# Side-chain swaps in a nanobody designed against a polyketide cyclase

The target was a polyketide cyclase from Sphingomonadales, or possibly one domain of it.

Target sequence: MRVSSVFEADPQRVWDLVRRSDTLDFVASPILAFHPHDGAFPETWAGGRYRASLRLFGIIPLGSQTIGIEFPEGAEGMVLRDNGSGHLAKTWDHWIFIRPAPGGRTHYTDRIDVAAGILTPFVLAFARFFYAHRQRRWRRLLRG

Starting nanobody, numbered sequentially along the chain: EVQLVESGGGLVQAGGSLRLSCVASGITSSSIAMAWYRQPPGNERDWVATIFFGLPYYADSVKGRFTVSRDNAKNTLYLQMNSLEPEDTATYYCWDGDYDIWGQGTLVTVSS

Predicted starting complex, target first:
Amino acid sequence: MRVSSVFEADPQRVWDLVRRSDTLDFVASPILAFHPHDGAFPETWAGGRYRASLRLFGIIPLGSQTIGIEFPEGAEGMVLRDNGSGHLAKTWDHWIFIRPAPGGRTHYTDRIDVAAGILTPFVLAFARFFYAHRQRRWRRLLRG
Amino acid sequence: EVQLVESGGGLVQAGGSLRLSCVASGITSSSIAMAWYRQPPGNERDWVATIFFGLPYYADSVKGRFTVSRDNAKNTLYLQMNSLEPEDTATYYCWDGDYDIWGQGTLVTVSS
């Protein structure tokens, strides 16, 4: 599954922001909240695995999720991968592609591979809505 | 331009009822997610209830007393509030998740 937008910002600014952990909080709000199990997330994502509890609308527990941050070697351009897993979705493999667009803008793509067994169609419907929401939140973040 | 306008707030005695409305204008299709939040005086904004993919969800503090519903033909979200308590006193805000917009709020005051 893919969701893409063109942002009115240069690719380096989008890349700097996507690597910040508070960007996750901003773009997921208010649909999902991430509560780290081991203190706080680092200010800037490092490669590694981070456990978190998910809350729908900030309150409803959705179980644990592992955030698996990777910066793939050999990838062209600015690429961040969250190769995650959790209680409801055994695979939540999320790729972010940040590429130049005409006029100094950014072509931003979320690619998501989900495996949740019998629940996969429902999780995909949620994911399509959630990542479209995230990209609308990105536009708000980039305006100020 | 999409705008949300809440109405139906006011002063009510404890145990009473109110129905809030949130009218979405400038929308051409029904939103997947719409919600009610509230901000008690001097406190943070708290989630109250959501319609998400046509199904209602509630905070524990309001379950059984509040009912969220939506009229898709009118692009209107409702919150039926029964058995009101003084702790329900807050400004109630509507949120549309498809546009990520908030209304200006409607004040609900519950007197004891």
């Amino acid at each position: 599954m893919r969701v893409s937008s063109v942002f009115e910002a240069d690719p380096q600014r989008v890349w700097d922001l996507v690597r910040r952990s508070d960007t996750l909080d901003f773009v997921a709000s208010p649909i999902l909240a991430f509560h780290p199990h081991d203190g706080a997330f680092p200010e800037t994502w490092a490669g590694g695995r981070y456990r978190a509890s998910l809350r729908l609308f900030g309150i409803i527990p959705l179980g644990s999720q592992t955030i698996g941050i990777e910066f793939p070697e050999g990838a062209e351009g600015m690429v961040l991968r969250d190769n995650g897993s959790g209680h409801l979705a055994k695979t939540w493999d999320h790729w972010i592609f940040i590429r130049p667009a005409p006029g100094g803008r950014t072509h931003y793509t979320d690619r998501i591979d989900v495996a949740a067994g019998i629940l996969t169609p429902f999780v995909l419907a949620f994911a399509r809505f959630f990542y479209a929401h995230r990209q609308r939140r990105w536009r708000r973040l980039l305006r100020g | 331009e999409v705008q949300l306008v809440e109405s139906g707030g006011g002063l009510v005695q404890a145990g009473g009822s109110l129905r809030l409305s949130c009218v979405a204008s400038g929308i051409t299709s029904s939103s997947i997610a719409m919600a009610w939040y509230r901000q008690p005086p001097g406190n943070e904004r708290d989630w109250v209830a959501t319609i998400f993919f046509g199904l209602p969800y509630y905070a524990d503090s309001v379950k059984g007393r509040f009912t969220v519903s939506r009229d898709n033909a009118k692009n209107t979200l409702y919150l039926q509030m029964n058995s009101l308590e003084p702790e329900d006193t807050a400004t109630y805000y509507c949120w549309d998740g498809d546009y990520d917009i908030w209304g200006q709020g409607t004040l609900v005051t519950v007197s004891s």

All structures and binding changes below were predicted by computation, and none was measured.

(1) The first candidate swapped F to L at position 52 and D to Q at position 98, and was predicted to be deleterious relative to the starting design, which remained the reference. Binder F52, in CDR2, had packed against target F57, F126 and F129, while D98, in CDR3, had made a backbone hydrogen bond to target R136. The candidate could not be placed reliably on the target. Leucine may have filled the aromatic cluster less well, but the effects of the swaps could not be separated.

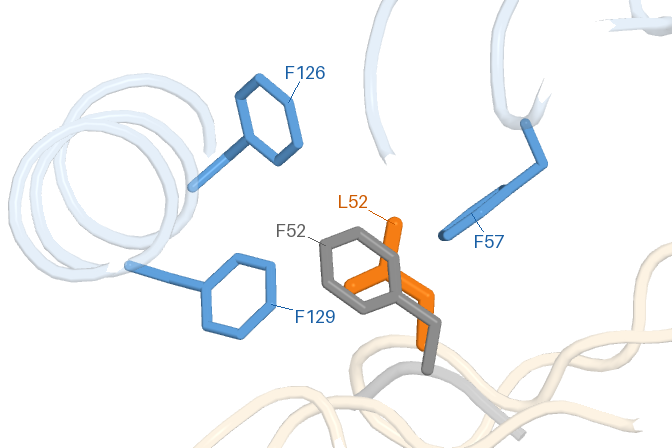
The F to L swap at position 52, with the old side chain in gray, the new one in orange and target F57, F126 and F129 in blue. Throughout, dashed lines are the polar contacts of just the one model drawn; the text follows the consensus of the predictions, so the two can differ.

(2) Swapping A to I at position 33 had a negative predicted effect. This CDR1 alanine had rested against target F129, and no dependable binding geometry emerged with isoleucine. Its branching next to the backbone may have been hard to accommodate here.

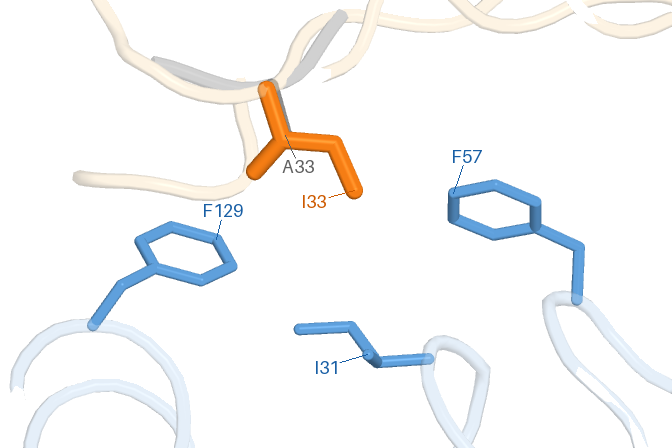
The A to I swap at position 33, with target I31, F57 and F129.

(3) W to M at position 95 was predicted to be deleterious. The CDR3 tryptophan had lain against target loop residues P30 and I31, whereas the methionine candidate's placement was uncertain. Aromatic rings stack well on proline, and a flexible chain may have been a poor substitute for that flat surface.

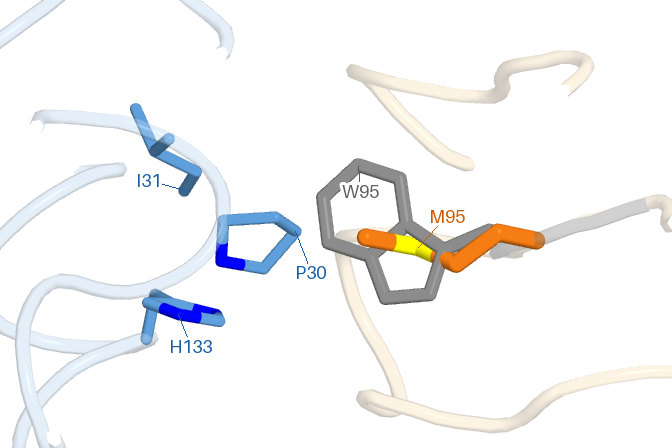
The W to M swap at position 95, overlaid on the reference pose, with target P30, I31 and H133.

(4) For Y to D at position 99, the predicted effect was negative. The tyrosine, in CDR3, had only grazed target R136. An acidic group near an arginine might have seemed favorable, but no reliable complex was obtained, and the marginal original contact did not explain the loss.

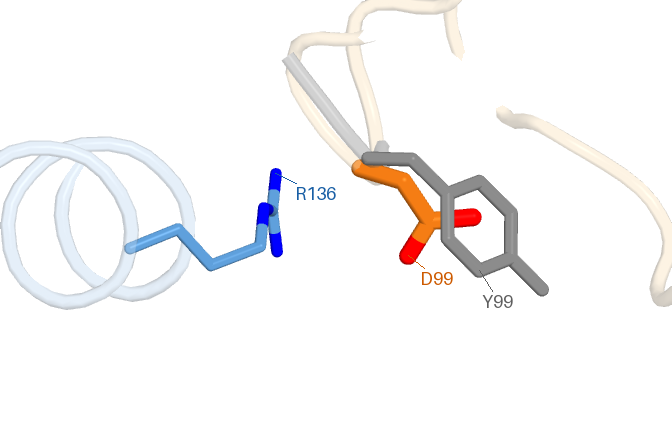
The Y to D swap at position 99, with target R136.

(5) A candidate with D to V at position 98 was predicted to be deleterious. The aspartate had formed a backbone hydrogen bond to target R136, and the contacts of valine could not be assigned with confidence. A branched, nonpolar residue may have suited neither the shape of the loop nor its charged surroundings.

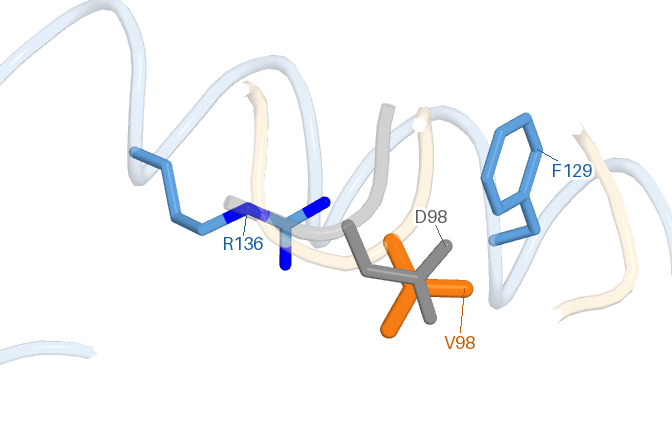
The D to V swap at position 98, with target F129 and R136.

(6) Together, A to M at position 33 and D to N at position 98 were predicted to be beneficial, and this candidate became the reference. Where alanine had reached only target F129, methionine also packed on target I31 and F57. Binder N98 kept the backbone hydrogen bond to target R136. Elsewhere, binder W95 gained packing on target H133, while binder F52, F53 and Y57 lost theirs on target F57, F126 and I60, respectively. A long, unbranched side chain reaching across the hydrophobic patch was a plausible source of the gain, although neither swap was tested alone.

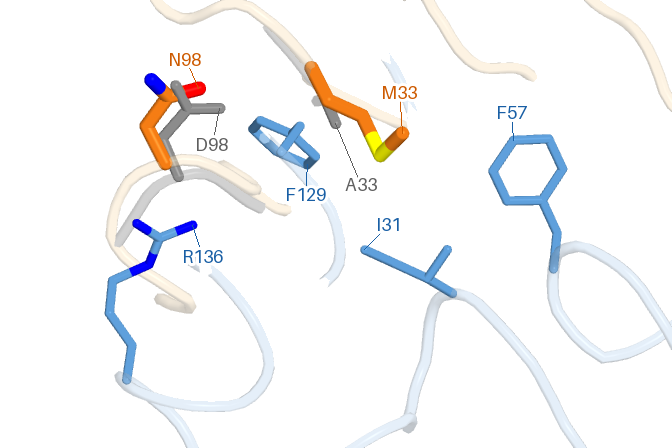
The swaps of A to M at position 33 and D to N at position 98, with target I31, F57, F129 and R136.

(7) Y to F at binder position 57 had a positive predicted effect and was carried forward. The CDR2 tyrosine had made only glancing contact with target F122, and the phenylalanine just brushed the target's own F57. Removing the hydroxyl may have suited these nonpolar surroundings, but such light contacts offered no firm explanation.

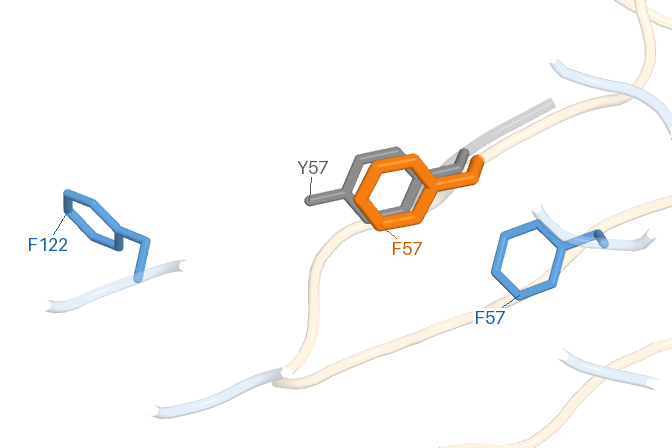
The Y to F swap at binder position 57, with target F57 and F122.

(8) Combining F to W at position 52 with D to N at position 100 was predicted to be strongly deleterious. In the reference, binder F52 packed on target F126 and F129, and binder D100 lay against target H133 and formed a salt bridge with target R137. The candidate had no well-defined placement. Tryptophan may have crowded the aromatic cluster, and asparagine lacked the charge for a salt bridge, so either swap or both could have been responsible.

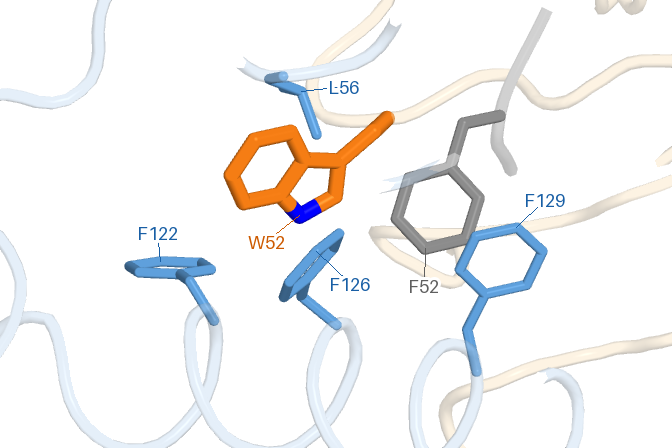
The F to W swap at position 52, with target L56, F122, F126 and F129.

(9) The swap of W to Q at position 95 had a large negative predicted effect. Tryptophan had covered target P30, I31 and H133, and the model found no convincing arrangement with glutamine. As with methionine, loss of the ring was a likely cause, perhaps compounded by placing a polar amide against a largely nonpolar surface.

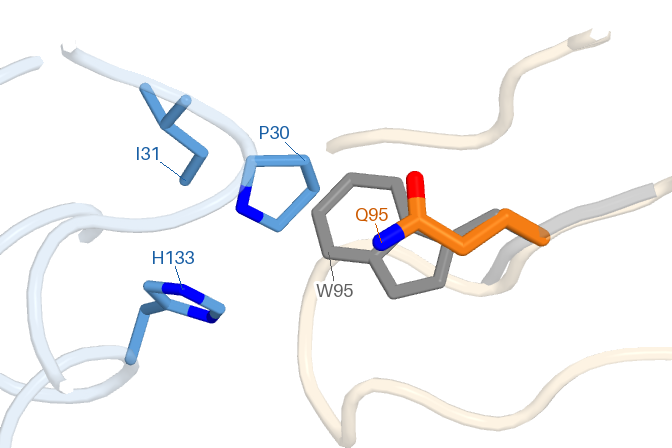
The W to Q swap at position 95, overlaid on the reference pose, with target P30, I31 and H133.

(10) M to N at position 33 was predicted to be strongly deleterious. Methionine had packed among target I31, F57 and F129, while the asparagine complex was too uncertain to interpret. A shorter, polar side chain probably could neither span this patch nor satisfy its hydrogen-bonding groups there.

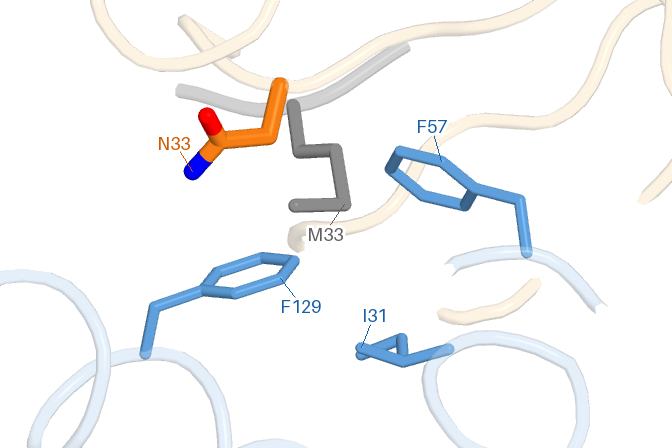
The M to N swap at position 33, with target I31, F57 and F129.

(11) With W to Y at position 95, the predicted effect was positive, and the candidate replaced the reference. Tyrosine kept the packing on target P30 but gave up that on I31 and H133. Hydrogen bonds from binder Y37 to the backbone of target P30, and from the backbone of binder G97 to target R136, were also lost. In exchange, binder F52 and F57 both gained packing on target F57, and binder F53 on target F126. The smaller ring may have preserved an aromatic face for the proline, which methionine and glutamine lacked, while letting CDR2 settle closer.

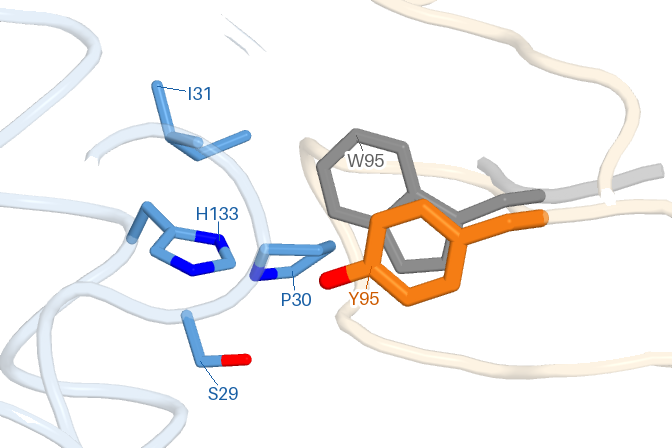
The W to Y swap at position 95, with target S29, P30, I31 and H133.

(12) Swapping I to G at position 32 was predicted to be deleterious. The CDR1 isoleucine had packed on target F129, which glycine scarcely reached. Binder F53 picked up contact with that ring, but this apparently did not offset the missing side chain or the extra flexibility of glycine.

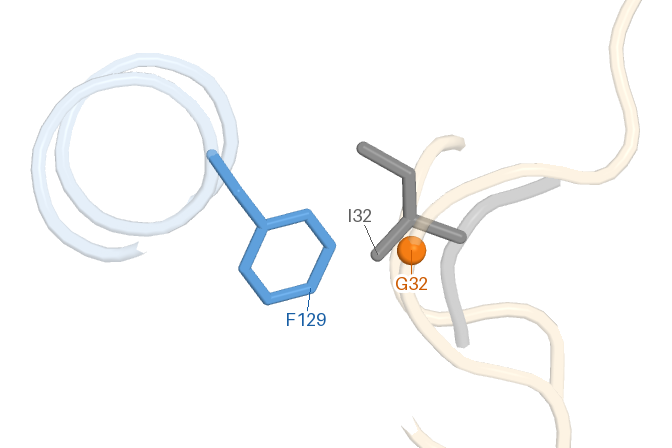
The I to G swap at position 32, with target F129.

(13) I to N at position 32 was predicted to be beneficial and entered the reference. Like isoleucine, asparagine packed on target F129, and binder F53 gained contact with the same ring. Because glycine had also produced the F53 contact, the advantage may have come from adding it while keeping a side chain at position 32 against the target.

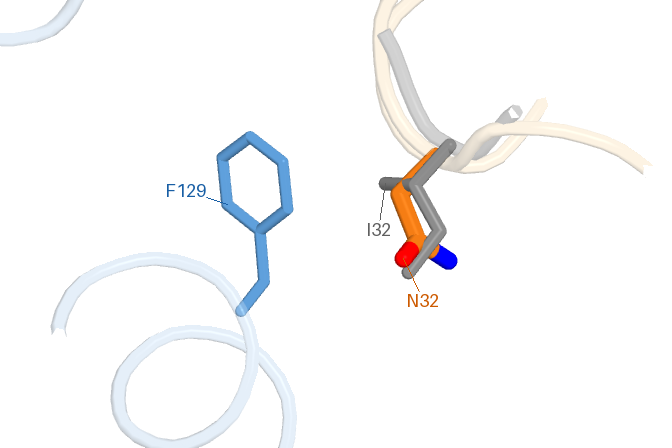
The I to N swap at position 32, with target F129.

(14) The predicted effect of G to M at position 97 was strongly negative. This CDR3 glycine had made a backbone hydrogen bond to target H133, and no trustworthy pose was found for its replacement. The loop may have lacked room for a large side chain, or relied on a conformation that glycine adopts most easily.

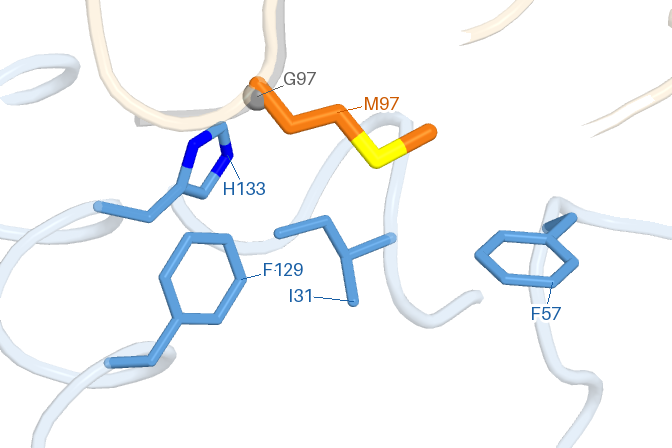
The G to M swap at position 97, with target I31, F57, F129 and H133.

(15) A candidate carrying T to Q at position 50 was predicted to be strongly deleterious. The compact CDR2 threonine had sat against target F57, and the binding mode with glutamine was unresolved. The longer, more polar side chain probably fitted poorly beside that ring.

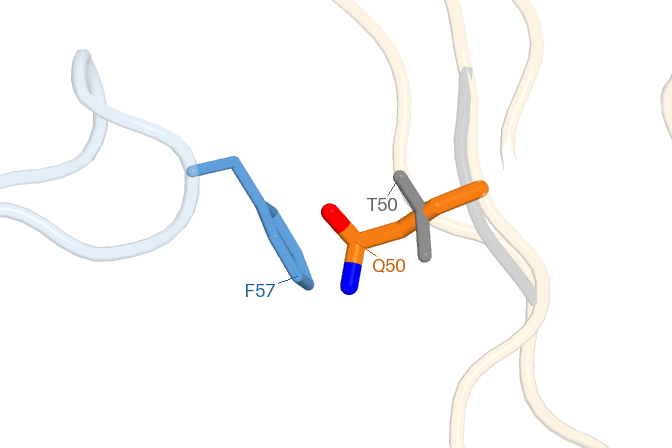
The T to Q swap at position 50, overlaid on the reference pose, with target F57.

Candidate 13 was the best design overall, with a confidently modelled interface and predicted binding far better than that of the start. It carried I to N at position 32, A to M at 33, Y to F at 57, W to Y at 95 and D to N at 98.

Final sequence: EVQLVESGGGLVQAGGSLRLSCVASGITSSSNMMAWYRQPPGNERDWVATIFFGLPFYADSVKGRFTVSRDNAKNTLYLQMNSLEPEDTATYYCYDGNYDIWGQGTLVTVSS

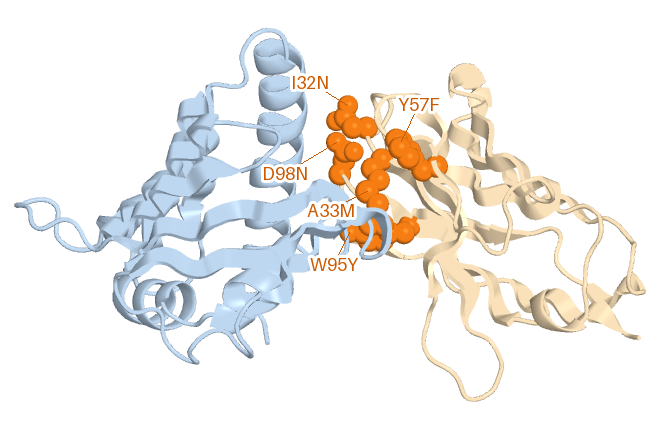
The whole final complex, with the target in pale blue, the binder in pale orange and the side chains that differ from the start as orange spheres.

Overall, the predictions favored a binder that covered the target's hydrophobic surface around F57, F126 and F129 with closely fitted side chains. In CDR1, this meant long, unbranched methionine at position 33 and a side chain reaching target F129 at position 32, where asparagine outperformed isoleucine. In CDR2, it meant compact threonine at 50 and phenylalanines at 52, 53 and 57. Binder framework W47 covered target F57, I59 and I60, although neither it nor binder F53 was varied. Binder position 95 favored an aromatic ring against target P30, with tyrosine preferred to tryptophan.

Along the target's helical stretch of H133, R136, R137 and R140, the favored CDR3 offered backbone hydrogen bonds from G97 and N98 and salt bridges from acidic D100. The predictions argued against glycine at binder position 32, isoleucine or asparagine at 33, glutamine at 50, nonaromatic residues at 95, bulk at 97, valine at 98 and aspartate at 99. Resizing binder F52, placing glutamine at 98 and neutralizing D100 were disfavored only in paired swaps, so their individual costs remained uncertain.